# Mutating a minibinder against a Sneathiella glutathione binding-like protein

Target, a glutathione binding-like protein from Sneathiella: MKLYIRPRSGSLAPHIALHEAGARFFVDIVDTVSKKTATGEDYLLINKMGYVPTLELDNGAFITEGPAILSFIADYFPAAKLSPQPGTVARAHMNGYLNFVAAEIHKSFSPFFAHPPLDPENRQKVQAVLNRKIDYINNEFSDGRDYLMGRNFSVADAYLLSVLRWLPATDNVIENWPFLADFMVRAKQRPAVREAMIAEGIEDEL

Starting minibinder: MPKMSLEEFKEELRKFAEEYAKGGLKEIISIKEEKMKDGIIKVTLEFRKKDNTEYTLEAKYEPKSPRGFGPFIIKRNKR

The two are predicted to dock like this:
Amino acid sequence: MKLYIRPRSGSLAPHIALHEAGARFFVDIVDTVSKKTATGEDYLLINKMGYVPTLELDNGAFITEGPAILSFIADYFPAAKLSPQPGTVARAHMNGYLNFVAAEIHKSFSPFFAHPPLDPENRQKVQAVLNRKIDYINNEFSDGRDYLMGRNFSVADAYLLSVLRWLPATDNVIENWPFLADFMVRAKQRPAVREAMIAEGIEDEL
Amino acid sequence: MPKMSLEEFKEELRKFAEEYAKGGLKEIISIKEEKMKDGIIKVTLEFRKKDNTEYTLEAKYEPKSPRGFGPFIIKRNKR
Repeated sequence: MKLYIRPRSGSLAPHIALHEAGARFFVDIVDTVSKKTATGEDYLLINKMGYVPTLELDNGAFITEGPAILSFIADYFPAAKLSPQPGTVARAHMNGYLNFVAAEIHKSFSPFFAHPPLDPENRQKVQAVLNRKIDYINNEFSDGRDYLMGRNFSVADAYLLSVLRWLPATDNVIENWPFLADFMVRAKQRPAVREAMIAEGIEDEL
Repeated sequence: MPKMSLEEFKEELRKFAEEYAKGGLKEIISIKEEKMKDGIIKVTLEFRKKDNTEYTLEAKYEPKSPRGFGPFIIKRNKR
């Protein structure tokens, strides 16, 4: 397996998931400006949008989109127990969290990374939208759950962690959401999370 | 999972180089260690394929990890 990543992006989520699964895999870093991989490949032939992540399988198949890759890893490595069984209500709830993290939280962060930078008035509006999405997830943890699905870590938690670490790029800190602050501490104690973050050069956030 | 020694970790890098080359491994050019903070060791393995393309595998040996190893980042050398 080969995972195509850009350090500090949402590609951290499948990177964590592959470590949690105990998979044997290579990491290939994509230059998102030149659209070349670190192995010298034209990335647009691998991912038509030029987005990361992409997962390449040993048979040469490519899987794109973070939530799809995460669900595939969970099902491909069932012994790692990274998802409820397919066709269950619990699996549907996990998919709901994956979709919310991707479409609502991740999407709400995107304006903070755009060029030119947001003017102060638009920045405040974008911040209010993001805060409402994070409020929702923080309230889900108010029942004392360790992870989104309860006591067990899933691929939805890998994605949630990967986007929440972007909060310092906004006008907020994780401490404004105390349940998510506790979640981040708890998740970062996992060996697989540590390994992925160390590999991507963000060990200072541990 | 059993804790892996640094020498066992280097052997895993050699196996990953062979796996990446898919039977086309010509030689291991070098294996280098760089000590980092908290006892983390960055290990860099350079290898050449039979078509003379050169690659670098980079991984971090993390002694606090129960597995004792990190992911293998692959790069092509400029030659």

Every structure here, and every gain, loss or lack of change, is computed rather than measured.

## Candidate 1: Ser65Arg and Ile73Leu

How do these mutations, in a binder loop and strand 4, compare with the start?

Prediction: The candidate underperforms greatly in silico. Arg65 trades serine's hydrogen bond with target Glu195 for packing against the target's like-charged Arg194, and neighbouring loop contacts disappear. Leu73 still touches target Val27 and Ile29. Neither mutation can be singled out, and the start remains the running best.

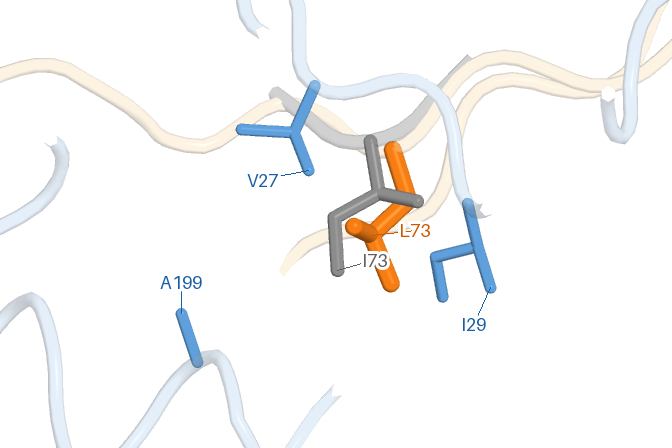
Ile73Leu, with the old side chain gray, the new one orange, and target Val27, Ile29 and Ala199 blue. In every panel, a dashed line is a polar contact in that particular model; the description keeps to bonds found in a majority of the models.

## Candidate 2: Glu19Ile, Leu57Ala and Pro66Leu

What happens when helix 1, strand 3 and the loop change together?

Prediction: This design falls far behind the start. Ile19 packs against target Phe26 but cannot keep glutamate's salt bridge to target Arg24. Ala57 and Leu66 lose hold of target Phe26 and Pro191, respectively. New loop contacts elsewhere apparently fail to compensate.

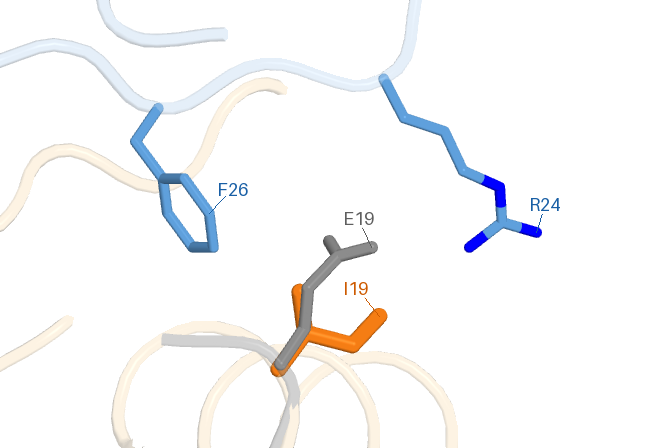
Glu19Ile beside target Arg24 and Phe26.

## Candidate 3: Gly70Ala and Ile73Leu

How does an extra loop methyl group fare alongside leucine in strand 4?

Prediction: The pair outperforms the start in silico and becomes the running best. Gly70 only grazes target His19, whereas Ala70 rests against target Phe25. Leu73 exchanges packing on target Val27 and Ile29 for a backbone hydrogen bond with Val27 and contact with target Thr39. This suggests that the strand settles differently along the target.

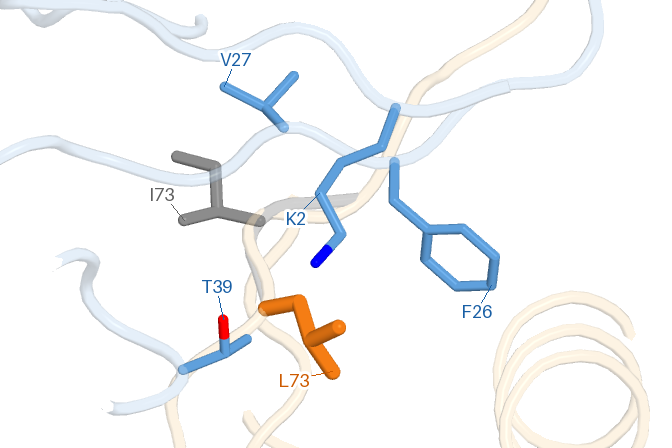
Ile73Leu near target Phe26, Val27 and Thr39, with the old binder overlaid on the new pose.

## Candidate 4: Lys15Gly, Ile40Val and Phe72Val

What comes of smaller residues in helix 1 and strands 2 and 4?

Prediction: They underperform the running best. Phe72 nestles among target Ile5, Val27, Ile29 and Ala199, while Val72 offers only backbone bonding to Val27. Val40 no longer reaches target Ile198, and position 15 stays marginal. Lost hydrophobic packing is the likely cost.

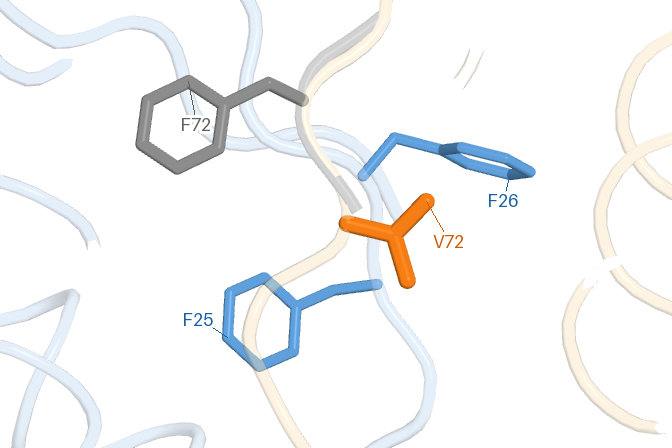
Phe72Val near target Phe25 and Phe26, with the old binder overlaid on the new pose.

## Candidate 5: Met36Leu, Ser65Arg and Asn77Glu

Do new loop charges and a strand 1 swap help or hurt?

Prediction: This candidate outperforms the running best in silico, and all three mutations carry forward. Ser65 has no stable target contact by now, whereas Arg65 lies against target Arg194 despite their shared charge. Arginines can stack, which might contribute. Positions 36 and 77 stay off the interface, however, and the gain cannot be assigned to one mutation.

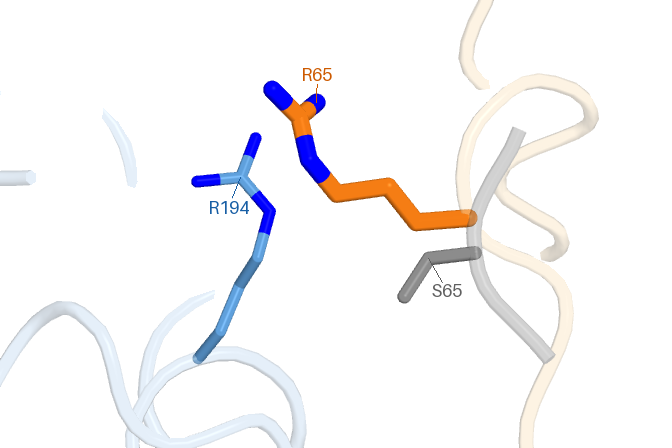
Ser65Arg beside target Arg194.

## Candidate 6: Phe16Met, Glu62Asp and Phe72Tyr

How do fairly conservative swaps in helix 1, the loop and strand 4 perform?

Prediction: They underperform by a wide margin. The shorter Asp62 loses the salt bridge to target Arg194. Met16 adds contact with target Phe25, and Tyr72 adds target His15 and a hydrogen bond to the target's Ala199 backbone. The lost bridge, or a hydroxyl in hydrophobic surroundings, may outweigh these additions.

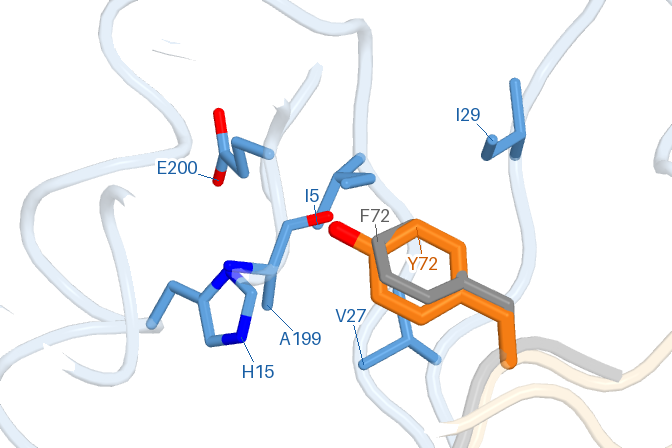
Phe72Tyr among target Ile5, His15, Val27, Ile29 and Ala199.

## Candidate 7: Phe16Gly and Arg67Leu

What follows from removing a helix ring and a loop charge?

Prediction: The design trails the running best. Gly16 gives up phenylalanine's packing against target Arg24 and Phe26. Leu67 loses arginine's salt bridge to target Glu195 and its packing along that helix. Either loss could matter, as could glycine's tendency to destabilize helices.

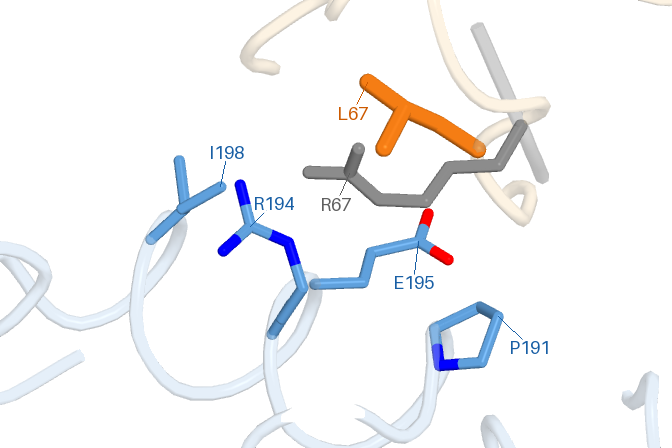
Arg67Leu facing target Pro191, Arg194, Glu195 and Ile198.

## Candidate 8: Phe69Val, Leu73Ile and Lys75Arg

What is the effect of reshaping the loop and strand 4 without altering charge?

Prediction: Computed performance drops sharply. Ile73 and Arg75 lose the backbone hydrogen bonds to target Val27 and Ala38, along with packing on target Thr39. Position 69 is peripheral either way, so poorer seating of strand 4 seems plausible.

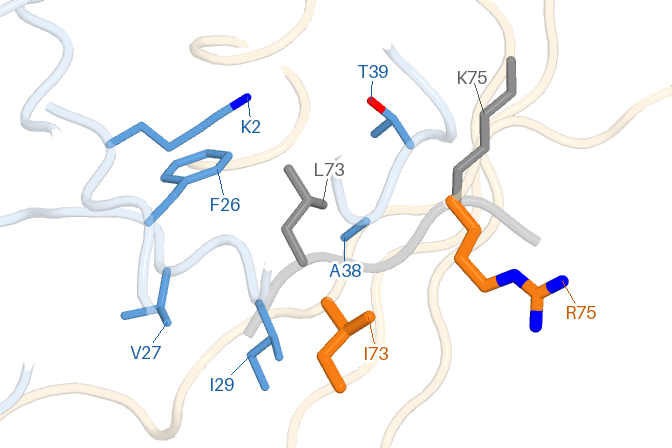
Leu73Ile and Lys75Arg near target Val27, Ile29, Ala38 and Thr39.

## Candidate 9: Lys60Met and Arg67Ala

How does neutralizing positive charges in strand 3 and the loop turn out?

Prediction: The candidate underperforms in silico. Met60 still lies against target Ile198 but lacks the amine that bonds to its backbone. Ala67 cannot form a salt bridge with target Glu195. Polar contacts with this target helix appear useful.

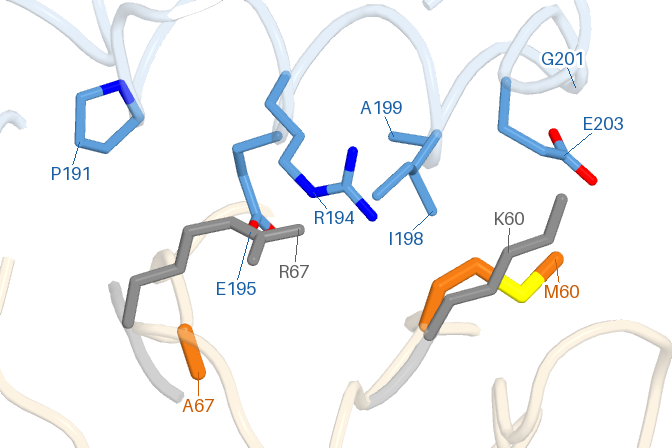
Lys60Met and Arg67Ala near target Arg194, Glu195 and Ile198.

## Candidate 10: Lys60Tyr and Lys75Trp

What if aromatic residues replace lysines in strands 3 and 4?

Prediction: The result is far below the running best. Tyr60 packs against target Ile198 and Ala199, and Trp75 against target Ile29, but hydrogen bonds to the target's Ile198 and Ala38 backbones vanish. The binder also moves, perhaps to accommodate the rings.

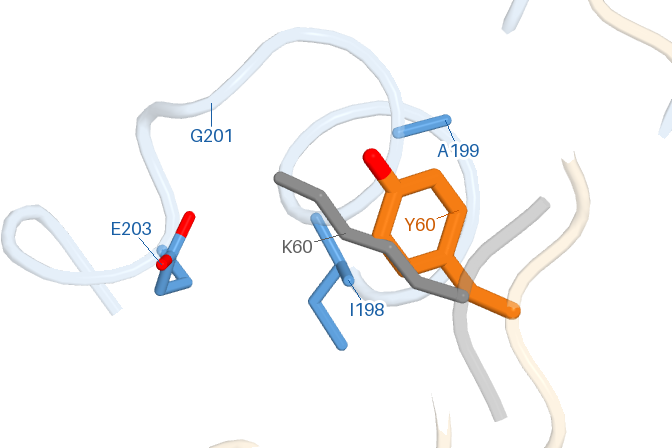
Lys60Tyr beside target Ile198, Ala199, Gly201 and Glu203.

## Candidate 11: Arg65Ser and Arg67Pro

How does the loop fare without these arginines?

Prediction: This version underperforms the running best. Ser65 merely brushes target Arg194, and Pro67 loses the salt bridge to target Glu195 and the surrounding packing. Relieving like-charge crowding apparently does not repay those losses.

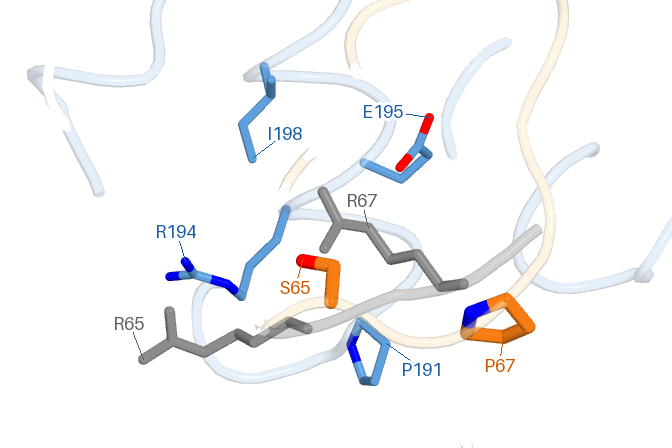
Arg65Ser and Arg67Pro opposite target Pro191, Arg194 and Glu195.

## Candidate 12: Arg65Lys and Phe72Leu

What results from another cation in the loop and another hydrophobic residue in strand 4?

Prediction: The pair underperforms heavily in silico. Lys65 preserves contact with target Arg194. Leu72 keeps target Val27 and Ile29 but misses Ile5 and Ala199, suggesting that it underfills this hydrophobic patch, although its effect is not isolated.

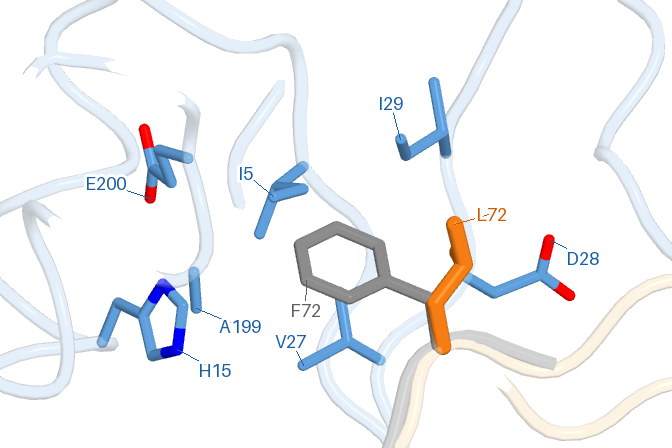
Phe72Leu among target Ile5, Val27, Ile29 and Ala199.

## Candidate 13: Ile40Gly, Glu62Ser and Gly68Lys

Where does trimming strand 2 and making the loop more positive lead?

Prediction: It leaves the design behind the running best. Gly40 loses target Ile198, Ser62 loses the bridge to target Arg194, and Lys68 only skims the surface. Binder Asp38 also approaches target Glu203, possibly adding repulsion.

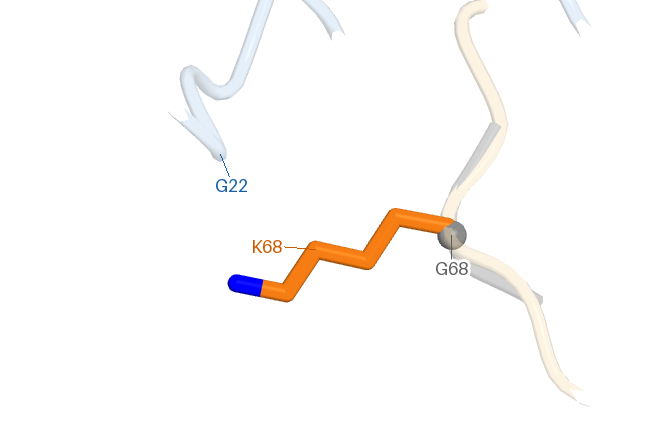
Gly68Lys beside target Gly22.

## Candidate 14: Glu62Asn, Phe72Tyr and Leu73Ile

How does a neutral loop amide combine with these strand 4 mutations?

Prediction: The combination underperforms in silico. Tyr72 again bonds to the target's Ala199 backbone, and Ile73 retains backbone pairing with target Val27. Asn62, however, loses the bridge to target Arg194, a plausible cost shared with aspartate and serine here.

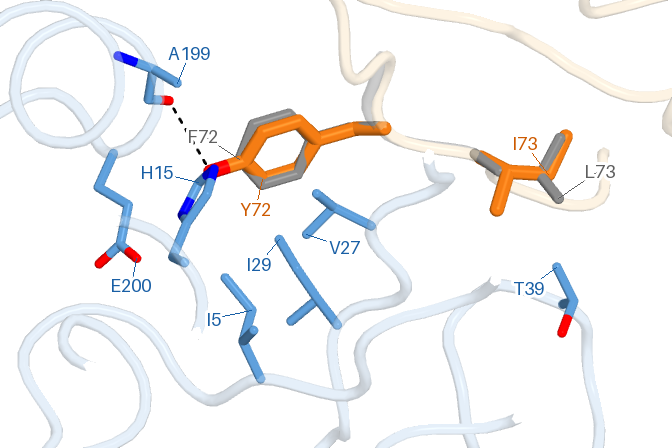
Phe72Tyr and Leu73Ile near target His15, Val27, Thr39 and Ala199.

## Candidate 15: Phe16Glu and Ala70Ile

What do an acid in helix 1 and a bulkier loop residue bring?

Prediction: They bring a large computed decline. Glu16 forms a salt bridge with target Arg24 and still touches target Phe26. Ile70 leaves target Phe25 for Ile198 and Ala199 as the binder shifts, so it may be too large for alanine's place.

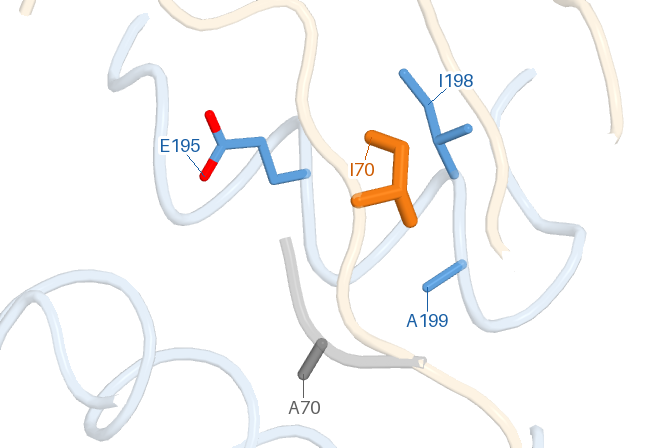
Ala70Ile near target Glu195, Ile198 and Ala199, with the old binder overlaid on the new pose.

## Candidate 16: Tyr20Phe, Pro71Ala and Ile74Phe

How do these helix, loop and strand mutations fare together?

Prediction: They greatly underperform the running best. Phe20 keeps contact with target Phe26, while Ala71 loses it but adds backbone bonding to target Phe25. Phe74 gains packing on target Ile29 and Ala38. Binder Glu62 loses its salt bridge, perhaps because the loop rearranges without its rigid proline.

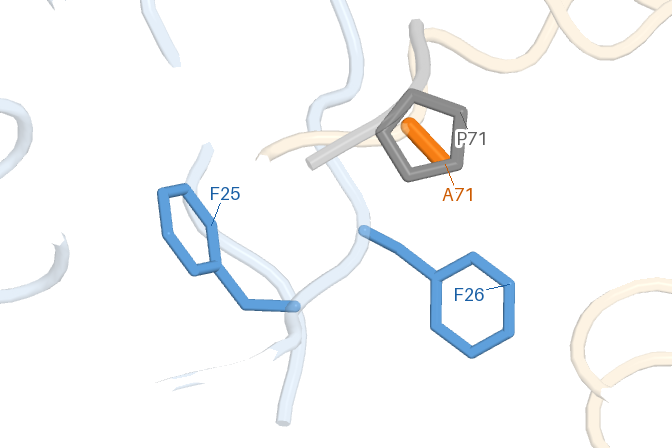
Pro71Ala beside target Phe25 and Phe26.

## Candidate 17: Leu73Glu and Ile74Met

What happens when strand 4 takes an acid and a flexible neighbour?

Prediction: The candidate underperforms severely in silico. Leu73 pairs with the target's Val27 backbone and touches its Thr39, but the mutant cannot be placed reliably, so no new contacts explain the result.

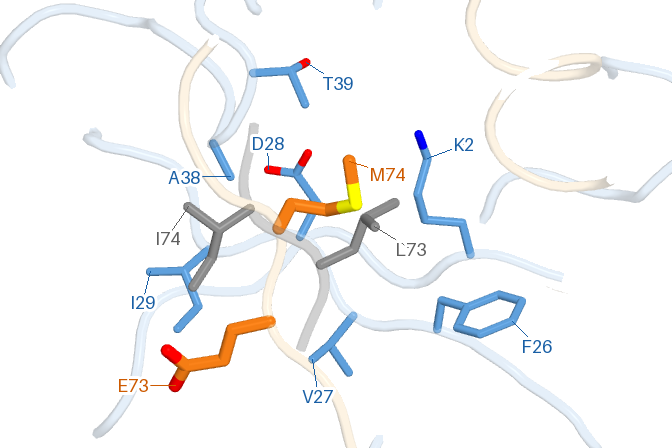
Leu73Glu and Ile74Met with target Val27, Asp28, Ala38 and Thr39.

## Candidate 18: Phe16Met and Phe72His

How do methionine in helix 1 and histidine in strand 4 compare with phenylalanines?

Prediction: This design falls well short of the running best, a large drop. Met16 maintains packing on target Arg24 and Phe26, but His72 retains only target Val27. A smaller, more polar ring probably suits the hydrophobic patch poorly.

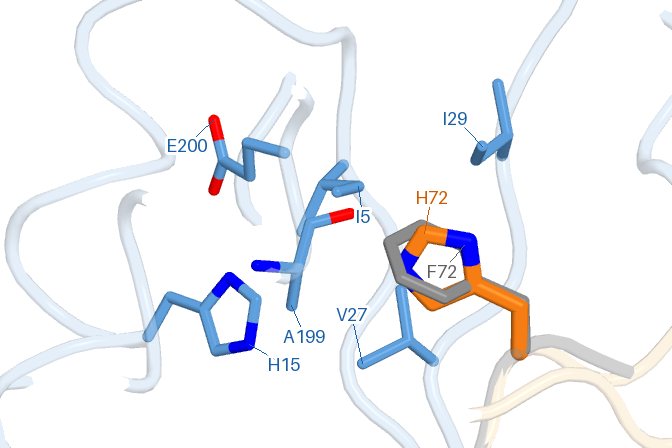
Phe72His among target Ile5, Val27, Ile29 and Ala199.

## The overall best: Met36Leu, Ser65Arg, Gly70Ala, Ile73Leu and Asn77Glu

Candidate 5, which inherits candidate 3's mutations, far outperforms the start in silico and has a confidently predicted interface.

Final sequence: MPKMSLEEFKEELRKFAEEYAKGGLKEIISIKEEKLKDGIIKVTLEFRKKDNTEYTLEAKYEPKRPRGFAPFLIKREKR

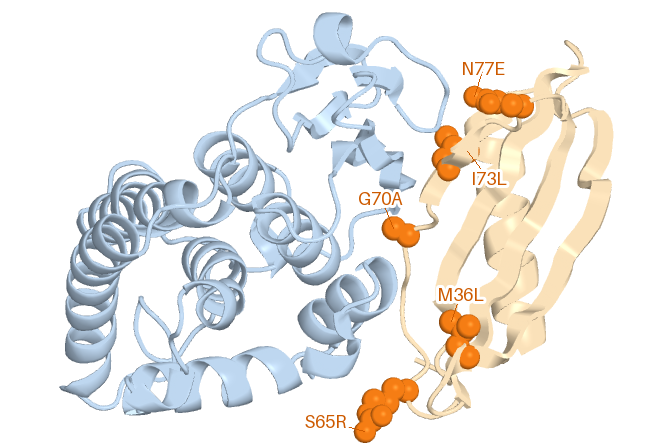
The final complex, with the target pale blue, the binder pale orange and side chains that differ from the start as orange spheres.

## What this target wants from a binder

The predictions favor backbone pairing, with binder Pro71 and Leu73 bonding to target Val27, and Lys75 to target Ala38. Alongside it, they favor a small alanine at binder position 70 against target Phe25, and phenylalanine at 72 among target Ile5, Val27, Ile29 and Ala199.

On one flank, the binder's Phe16, Tyr20 and Leu57 give target Phe26 hydrophobic cover, while its acidic Glu12 and Glu19 pair with target Arg24. On the other, long charged side chains reach the target helix: binder Glu62 to Arg194, binder Arg67 to Glu195, and binder Lys60 to the backbone of Ile198, a residue that binder Ile40 also touches.

Because the mutations come in groups, individual preferences are inferences. The predictions nevertheless argue against smaller or more polar replacements for binder Phe72, stripping those charged contacts, and adding bulk at binder positions 60, 70 or 75.